A glutamate on a helix is the landmark of this site, lying beside strands that carry a tyrosine and a patch of hydrophobic side chains. The target is a DUF3006 domain-containing protein from Bacillota, and the binder is an antibody Fv. All complexes here are modelled, and the binding outcomes are predicted from them, not measured.

Target sequence: MKTVSIDRFEGKYAVCEDKDGGLFGIESAELPEGAKEGTVLQIDDTEGILQIDQQETDRRRKQNARLQNDVFSR

Starting design: VH: EVQLVQSGAEVKKPGSSVKVSCKASGGTFSEDTFSWVRQAPGQGLEWMGVINLLFGTLNYAQKFQGRVTITADESTSTAYMELSSLRSEDTAVYYCARGLDGRLDLLYWGQGTLVTVSS VL: NFMLTQPHSVSESPGKTVTISCTRSSGDILKISVQWYQQRPGSAPTTVIYEDNKRPSGVPDRFSGSIDSSSNSASLTISGLKTEDEADYYCQSSNSHLLVVVFGGGTKLTVL

Co-folded model of the target and the binder:
Amino acid sequence: MKTVSIDRFEGKYAVCEDKDGGLFGIESAELPEGAKEGTVLQIDDTEGILQIDQQETDRRRKQNARLQNDVFSR
Amino acid sequence: EVQLVQSGAEVKKPGSSVKVSCKASGGTFSEDTFSWVRQAPGQGLEWMGVINLLFGTLNYAQKFQGRVTITADESTSTAYMELSSLRSEDTAVYYCARGLDGRLDLLYWGQGTLVTVSS
Amino acid sequence: NFMLTQPHSVSESPGKTVTISCTRSSGDILKISVQWYQQRPGSAPTTVIYEDNKRPSGVPDRFSGSIDSSSNSASLTISGLKTEDEADYYCQSSNSHLLVVVFGGGTKLTVL
């Protein structure tokens, strides 16, 4: 299993980031329904199945909102 | 406009290596993919690996992992495939193929390079 | 990863229509982009269809591609068959998130 996140969309690609910060493209047609910027995906290396990891997606969005609040709270 | 010209045929002995070149013209070399595909006599097309220059990524078919090395030289717009530890069953025509804009659709094909492995 | 399955051979008479199938073994055919290549004897492959149903410049419109989600397959259809269409045909696709290219086993078209 490999975890990646969608950084942005460019043309027919979702530009994704792996755990090491490497960027690569996934063709948008391969994405599960509901995938958007910030969505965390799980990739099954054996079958190549893409699934949204909604729990990790939500965790990272909460973390990002908390960091924004810290900047404004200072 | 887009053309791929491969290096000439080679005759090799078992245990040696071969390096095939693929000179690309037209398009934007640094934004494209280059796949290597071989075809043994009377057989189908067999994918060996790909370099995706748009993202700087590389992968090999499991069968060739450890024996194949795919590289590219942007200054000469040339992709390379090197296959080591050659055996007689590696006798085949080796093709390069090009996808545009980081895509894995193999739109343009080189003319092929016959590699014969015999003692 | 998935496989693409083609019939080994098909034949049809000049002027008729032939359809060559390409079935995806696992996963949804709608999640991939299918290409078709023609290879005449002694020649390199050339693209006749890309992105399921698009023709490169110079490919006659009697070559068409289609997708059937119910059978999880792609098809190459050649109408108005000519003897020059006698060739091997390969379907191809990829899994971009694994950076893998997949070919079908090829179909020999005989025009009788």

Residues are numbered sequentially along each chain, not by an antibody scheme. At the start, light-chain CDR3 meets that glutamate, target E30, while the heavy chain lies against target Y13 and L23 to G25. Each variant is built on and compared with the baseline, the best design so far.

## Variant 1: heavy-chain 101

D to E at heavy-chain position 101 — predicted call: about the same. The backbone of D101 hydrogen-bonds to target Y13, whereas E101 only grazes it. The charge is conserved, and the result suggests that this bond contributes little. The baseline stays.

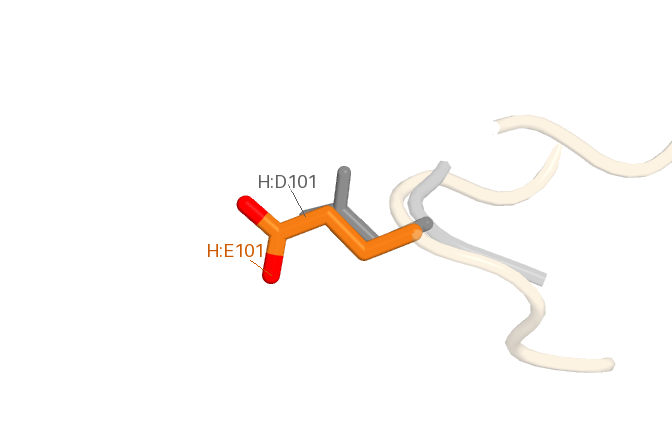
D to E at heavy-chain position 101, with the old side chain gray and the new one orange; target residues, blue in close-ups, are too distant to be drawn here. These views use one predicted model apiece and draw its polar contacts as dashes; the text counts only contacts that most of the models share.

## Variant 2: heavy-chain 102, light-chain 96

On this prediction, G to P at heavy-chain position 102 with S to T at light-chain position 96 would make binding much weaker. In the baseline, the G102 backbone hydrogen-bonds to target Y13, and S96 to target E27 and E30. The variant has no reliable pose. Proline restricts the backbone and lacks an amide hydrogen, making it a plausible cause, though neither change is isolated. Both are dropped.

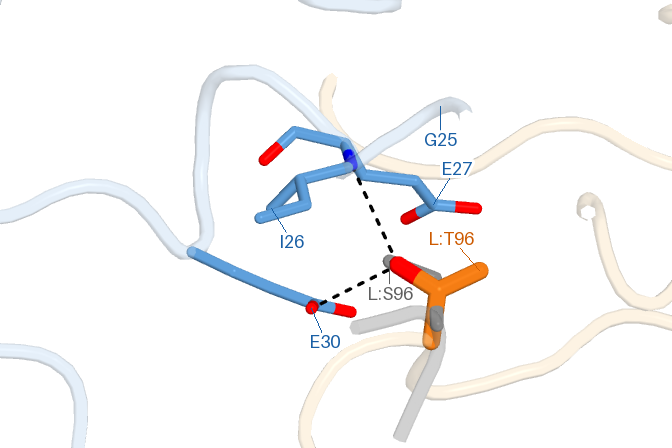
S to T at light-chain position 96, with target G25, I26, E27 and E30.

## Variant 3: heavy-chain 55, light-chain 98

Here's the takeaway for F to W at heavy-chain position 55 with L to H at light-chain position 98: predicted binding deteriorates sharply. F55 rests on target L23, F24 and G25, and L98 on target G48. The new side chains cannot be placed with confidence. Tryptophan's bulk or histidine's polarity could be responsible, and neither is kept.

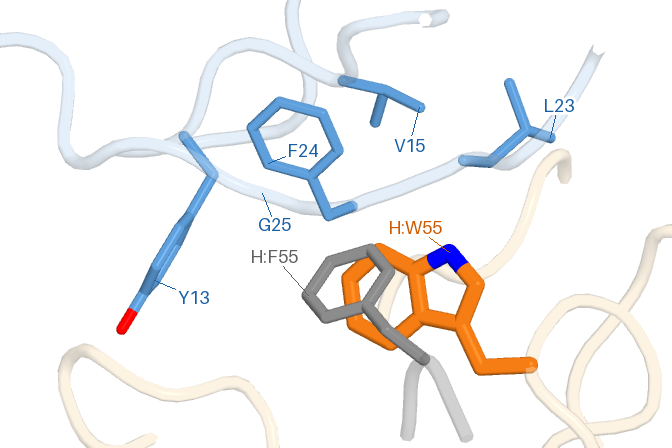
F to W at heavy-chain position 55, with target Y13, V15 and L23 to G25.

## Variant 4: light-chain 51

E to K at light-chain position 51 — predicted call: worse. E51 forms a salt bridge with target K12, which also has the positive light-chain K54 and heavy-chain R103 nearby. The new geometry is uncertain, but reversing the charge probably turns an attraction into further repulsion. E51 stays.

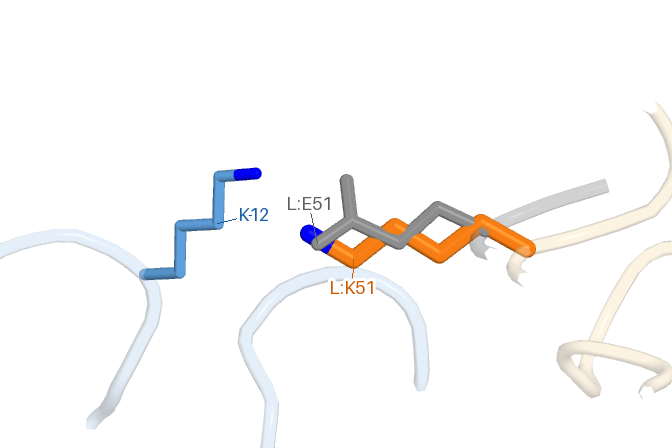
E to K at light-chain position 51, with target K12.

## Variant 5: light-chain 31 and 51

On this prediction, K to M at light-chain position 31 with E to Q at position 51 would weaken binding greatly. K31 lies against target E30 and hydrogen-bonds to the backbone of target L31, while E51 pairs with target K12. No dependable pose emerges. Each change removes a charge beside an opposite one, so either could contribute. The baseline stands.

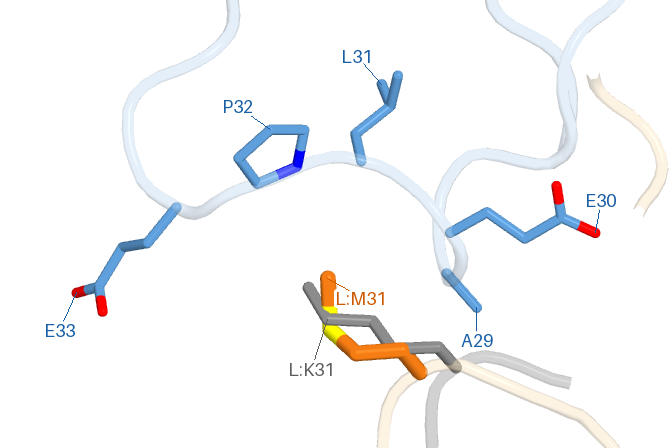
K to M at light-chain position 31, with target A29 to E33.

## Variant 6: heavy-chain 101

The takeaway for D to N at heavy-chain position 101: predicted binding holds steady. Like glutamate, asparagine loses the backbone hydrogen bond and hardly reaches target Y13. Neither that bond nor the negative charge seems essential. D101 is retained.

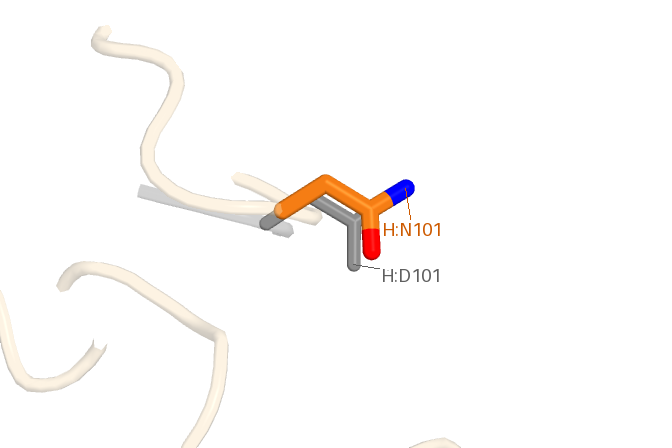
D to N at heavy-chain position 101, with no target residue near enough to draw.

## Variant 7: heavy-chain 57 and 103

T to Y at heavy-chain position 57 with R to E at position 103 — predicted call: worse. T57 only brushes target L23 and F24. R103 hydrogen-bonds through its backbone to target Y13 and sits near the like charge of target K12. Glutamate might be expected to ease that repulsion, but without a trustworthy pose the loss remains unexplained. Neither change carries forward.

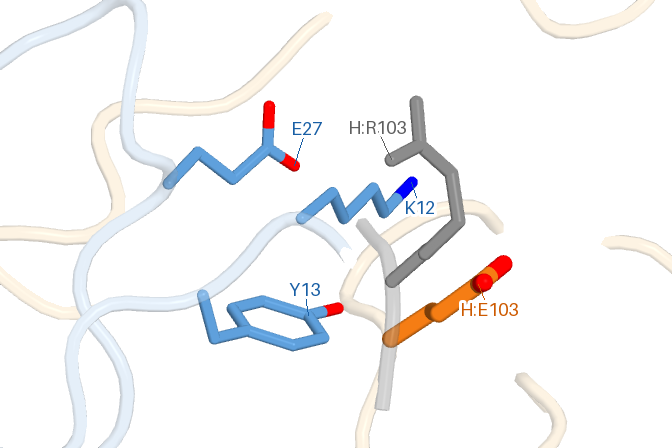
R to E at heavy-chain position 103, with target K12, Y13 and E27.

## Variant 8: light-chain 33 and 98

On this prediction, S to R at light-chain position 33 with L to Y at position 98 would make binding far weaker. S33 has marginal contact with target E27, and L98 leans on target G48. The variant finds no convincing pose. Both replacements are larger, so crowding is a possible reason. Both are set aside.

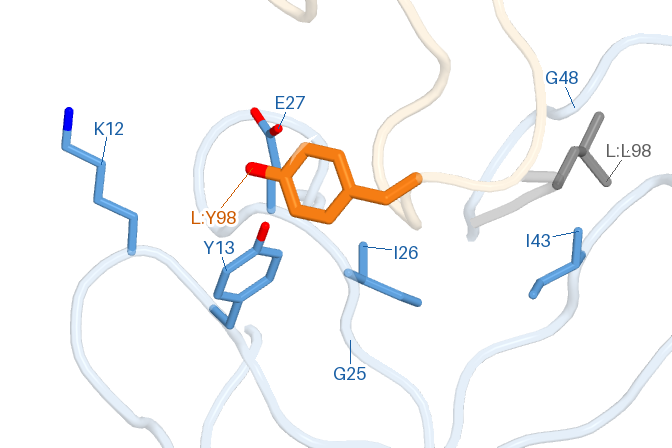
L to Y at light-chain position 98, overlaid on the baseline pose, with target residues including I26, E27, I43 and G48.

## Variant 9: light-chain 97

Here's the takeaway for H to Y at light-chain position 97: predicted binding improves. Both rings sit against target I26, I43, G48 and L50 and hydrogen-bond to the G48 backbone. Tyrosine gives up histidine's hydrogen bonds to target E30 and rests against it instead. Elsewhere, heavy-chain R103 gains a salt bridge with target E27, and light-chain L98 loses its packing against target G48. The larger ring probably suits this mostly hydrophobic patch better. This becomes the baseline.

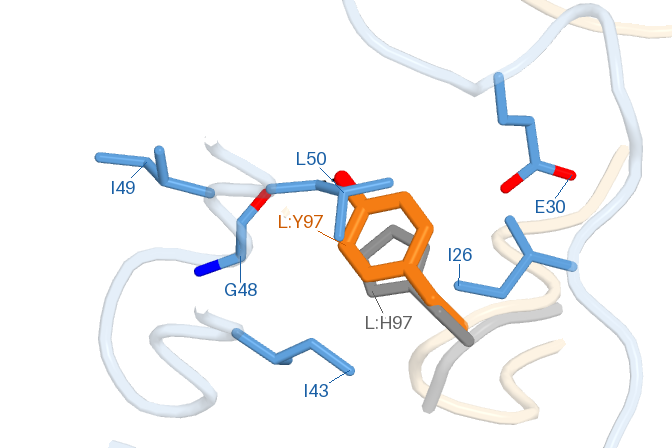
H to Y at light-chain position 97, with target I26, E30, I43 and G48 to L50.

## Variant 10: light-chain 95 and 97

N to L at light-chain position 95 with Y to F at position 97 — predicted call: far better. Position 95 stays peripheral, still skimming target E30 but no longer G48. F97 loses the hydrogen bond to target G48, keeps the hydrophobic contacts, adds target I49 and hydrogen-bonds through its backbone to E30. The patch may prefer a wholly nonpolar ring, although the credit cannot be divided between the changes. Both enter the baseline.

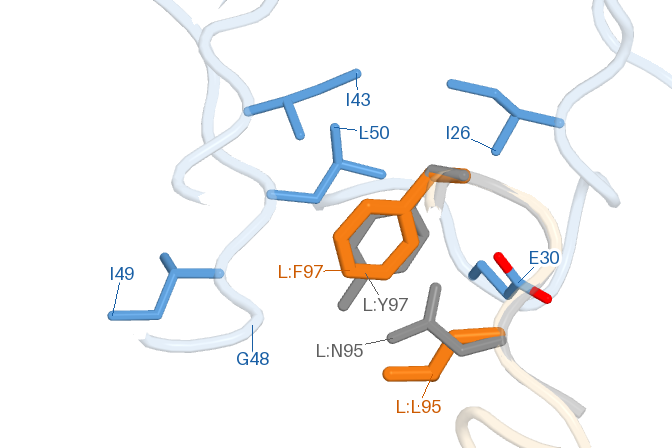
Y to F at light-chain position 97 and N to L at position 95, with target I26, E30, I43 and G48 to L50.

## Variant 11: heavy-chain 57, light-chain 31

On this prediction, T to N at heavy-chain position 57 with K to F at light-chain position 31 would make binding weaker. Position 57 remains at the fringe. F31 lies against target E30 and L31 but loses lysine's hydrogen bond to the L31 backbone. Light-chain N1 gains a backbone hydrogen bond with target T46, and light-chain L95 settles against target G48. These additions apparently fail to compensate, perhaps for the lost lysine. The baseline stays.

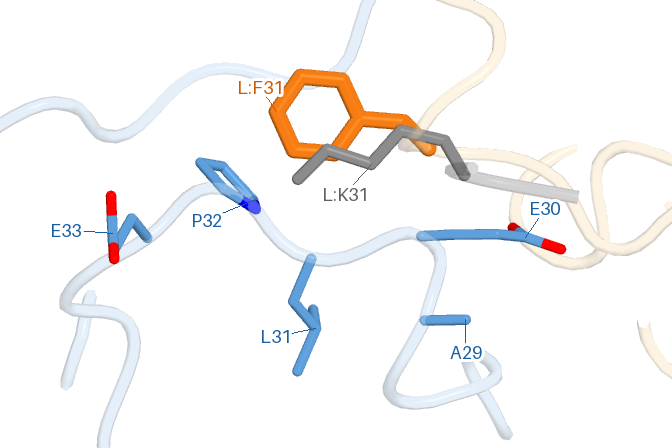
K to F at light-chain position 31, with target A29 to E33.

## Variant 12: light-chain 94 and 96

The takeaway for S to Y at light-chain position 94 with S to T at position 96: predicted binding improves. S94 scarcely meets target E30, whereas Y94 rests on target E27 and hydrogen-bonds to it. T96 preserves serine's hydrogen bonds to E30 and the E27 backbone while adding close contact with both residues. The pair seems to add surface without sacrificing polar interactions, and both changes join the baseline. Threonine's presence here also points toward proline as the trouble in variant 2.

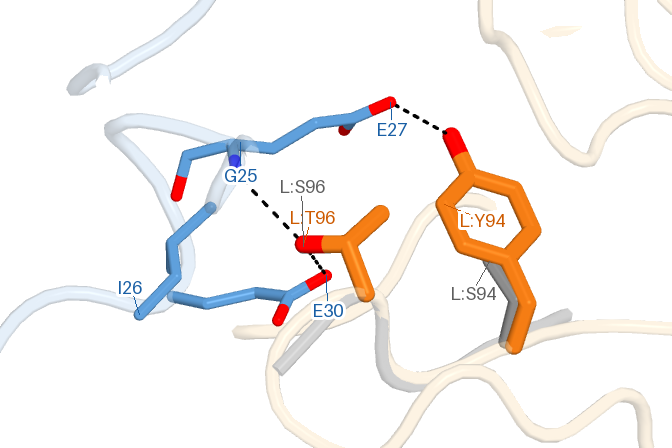
S to T at light-chain position 96 and S to Y at position 94, with target G25, I26, E27 and E30.

## Variant 13: heavy-chain 55

F to Y at heavy-chain position 55 — predicted call: no real difference. The ring stays on target F24 and G25 and trades Y13 for L23, while heavy-chain G102 and R103 lose their backbone hydrogen bonds to target Y13. Keeping a similar ring on the strand may matter more than those bonds. F55 remains.

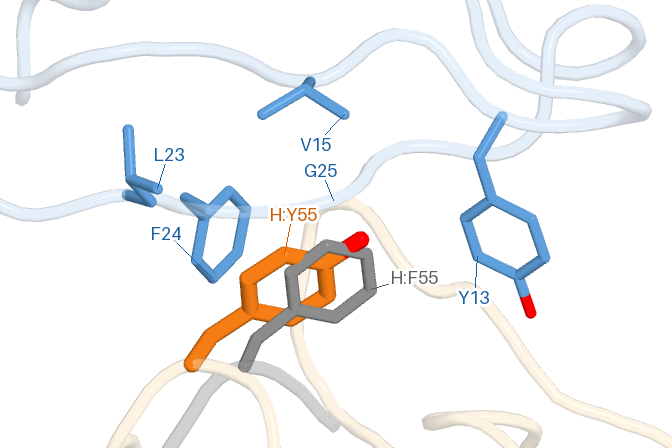
F to Y at heavy-chain position 55, with target Y13, V15 and L23 to G25.

## Variant 14: light-chain 97 and 98

On this prediction, F to D at light-chain position 97 with L to I at position 98 would weaken binding severely. F97 covers the hydrophobic patch, and L98 now rests on target D45. The variant's pose is unresolved. Putting a small, charged side chain among isoleucines and leucine is probably costly, though the change at 98 may contribute. Neither is kept.

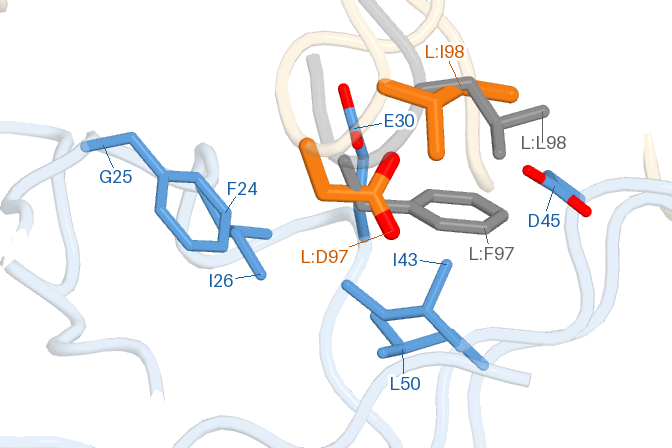
F to D at light-chain position 97 and L to I at position 98, overlaid on the baseline pose, with target residues including I26, I43, D45 and L50.

## Variant 15: heavy-chain 101, light-chain 33

Here's the takeaway for D to E at heavy-chain position 101 with S to T at light-chain position 33: predicted binding holds steady. E101 again gives up the backbone hydrogen bond to target Y13, and neither residue at 33 makes lasting contact with the target. Both positions appear to tolerate conservative changes. The baseline is unchanged.

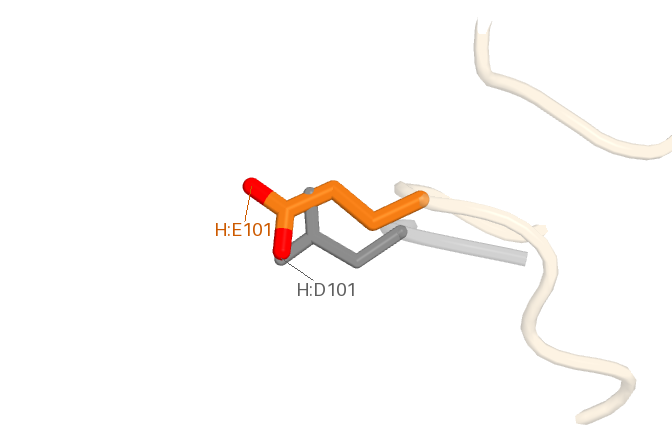
D to E at heavy-chain position 101, with no target residue within drawing distance.

## Variant 16: heavy-chain 103, light-chain 97

R to I at heavy-chain position 103 with F to I at light-chain position 97 — predicted call: far worse. I103 removes the like charge near target K12 and lies against K12 and Y13, but loses the backbone hydrogen bond to Y13. I97 keeps its backbone bond to target E30 and its contact with I43, G48 and L50, yet no longer presses against I26, E30 or I49. Light-chain T96 also loses packing against E30. Poorer coverage of the patch is a reasonable explanation, though not an isolated one. Both changes are dropped.

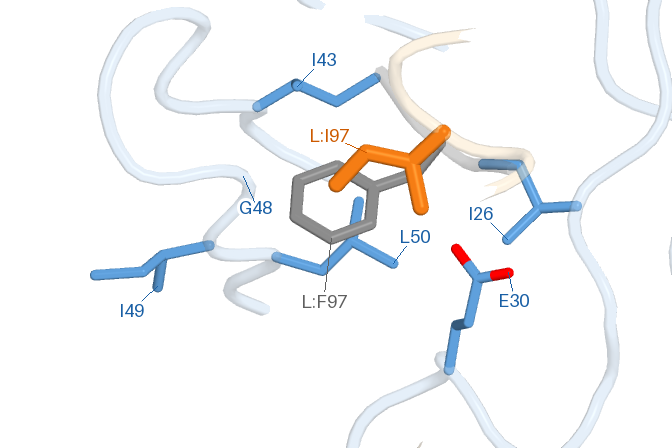
F to I at light-chain position 97, with target I26, E30, I43 and G48 to L50.

## Variant 17: heavy-chain 55, light-chain 95

On this prediction, F to M at heavy-chain position 55 with L to R at light-chain position 95 would make binding much weaker. M55 retains target F24 and G25 but loses Y13. R95 gains a hydrogen bond to the backbone of target G48, while light-chain F97 loses its backbone bond to target E30. The missing ring, a disturbed light-chain loop or both could account for this. The baseline stands.

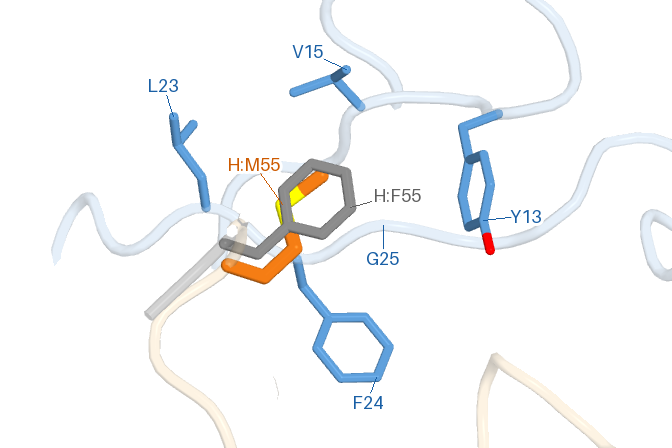
F to M at heavy-chain position 55, with target Y13, V15 and L23 to G25.

## Variant 18: heavy-chain 55, light-chain 31

The takeaway for F to L at heavy-chain position 55 with K to R at light-chain position 31: predicted binding deteriorates greatly. Where F55 covers target Y13, F24 and G25, leucine only grazes G25, and heavy-chain R103 loses its backbone bond to Y13. R31 keeps the hydrogen bond to target L31 and adds contact with E30. Hydrogen bonds also appear from light-chain N1 to target D45 and T46, and from light-chain R24 to target G48. The contacts suggest lost packing at 55 as the likelier cause. Neither change is adopted.

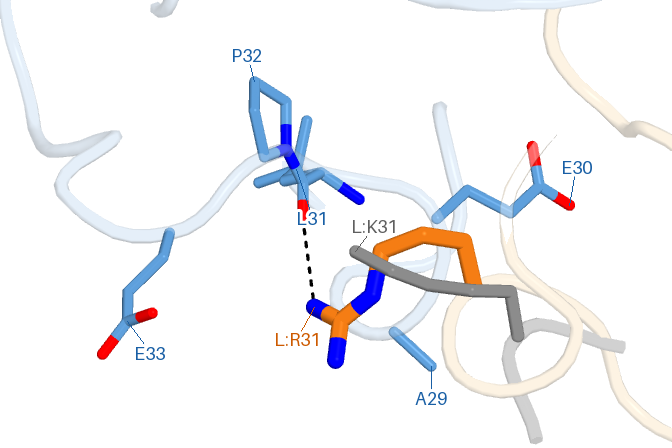
K to R at light-chain position 31, with target A29 to E33.

## What this target wants

The best design is variant 12, predicted to bind far better than the start. It carries S to Y at position 94, N to L at 95, S to T at 96 and H to F at 97, all in light-chain CDR3.

Final design: VH: EVQLVQSGAEVKKPGSSVKVSCKASGGTFSEDTFSWVRQAPGQGLEWMGVINLLFGTLNYAQKFQGRVTITADESTSTAYMELSSLRSEDTAVYYCARGLDGRLDLLYWGQGTLVTVSS VL: NFMLTQPHSVSESPGKTVTISCTRSSGDILKISVQWYQQRPGSAPTTVIYEDNKRPSGVPDRFSGSIDSSSNSASLTISGLKTEDEADYYCQSYLTFLLVVVFGGGTKLTVL

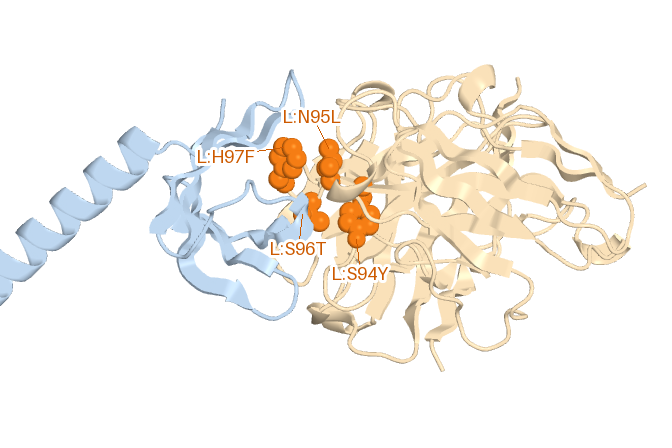
The whole final complex, with the target pale blue, the binder pale orange and side chains that differ from the start as orange spheres.

The predictions favor an interface centered on light-chain 97, with an aromatic ring over target I26, I43 and G48 to L50. The best version pairs phenylalanine there with leucine at light-chain 95. Alongside, light-chain Y94 and T96 supply both packing and hydrogen bonds around target E27 and E30. Heavy-chain 55 appears to need phenylalanine or tyrosine against target F24 and G25. The predictions also favor keeping acidic light-chain E51 opposite target K12, light-chain K31 at the backbone of target L31, and heavy-chain G102 and R103 beside target Y13. Heavy-chain 101 and light-chain 33 accept conservative changes.

The clearest thing to avoid is a positive charge at light-chain 51, which weakens predicted binding on its own. The other cautions come from paired changes and are less certain: aspartate or isoleucine at light-chain 97, tryptophan or a non-aromatic residue at heavy-chain 55, proline at heavy-chain 102, nonpolar residues at light-chain 31, and rings at light-chain 98.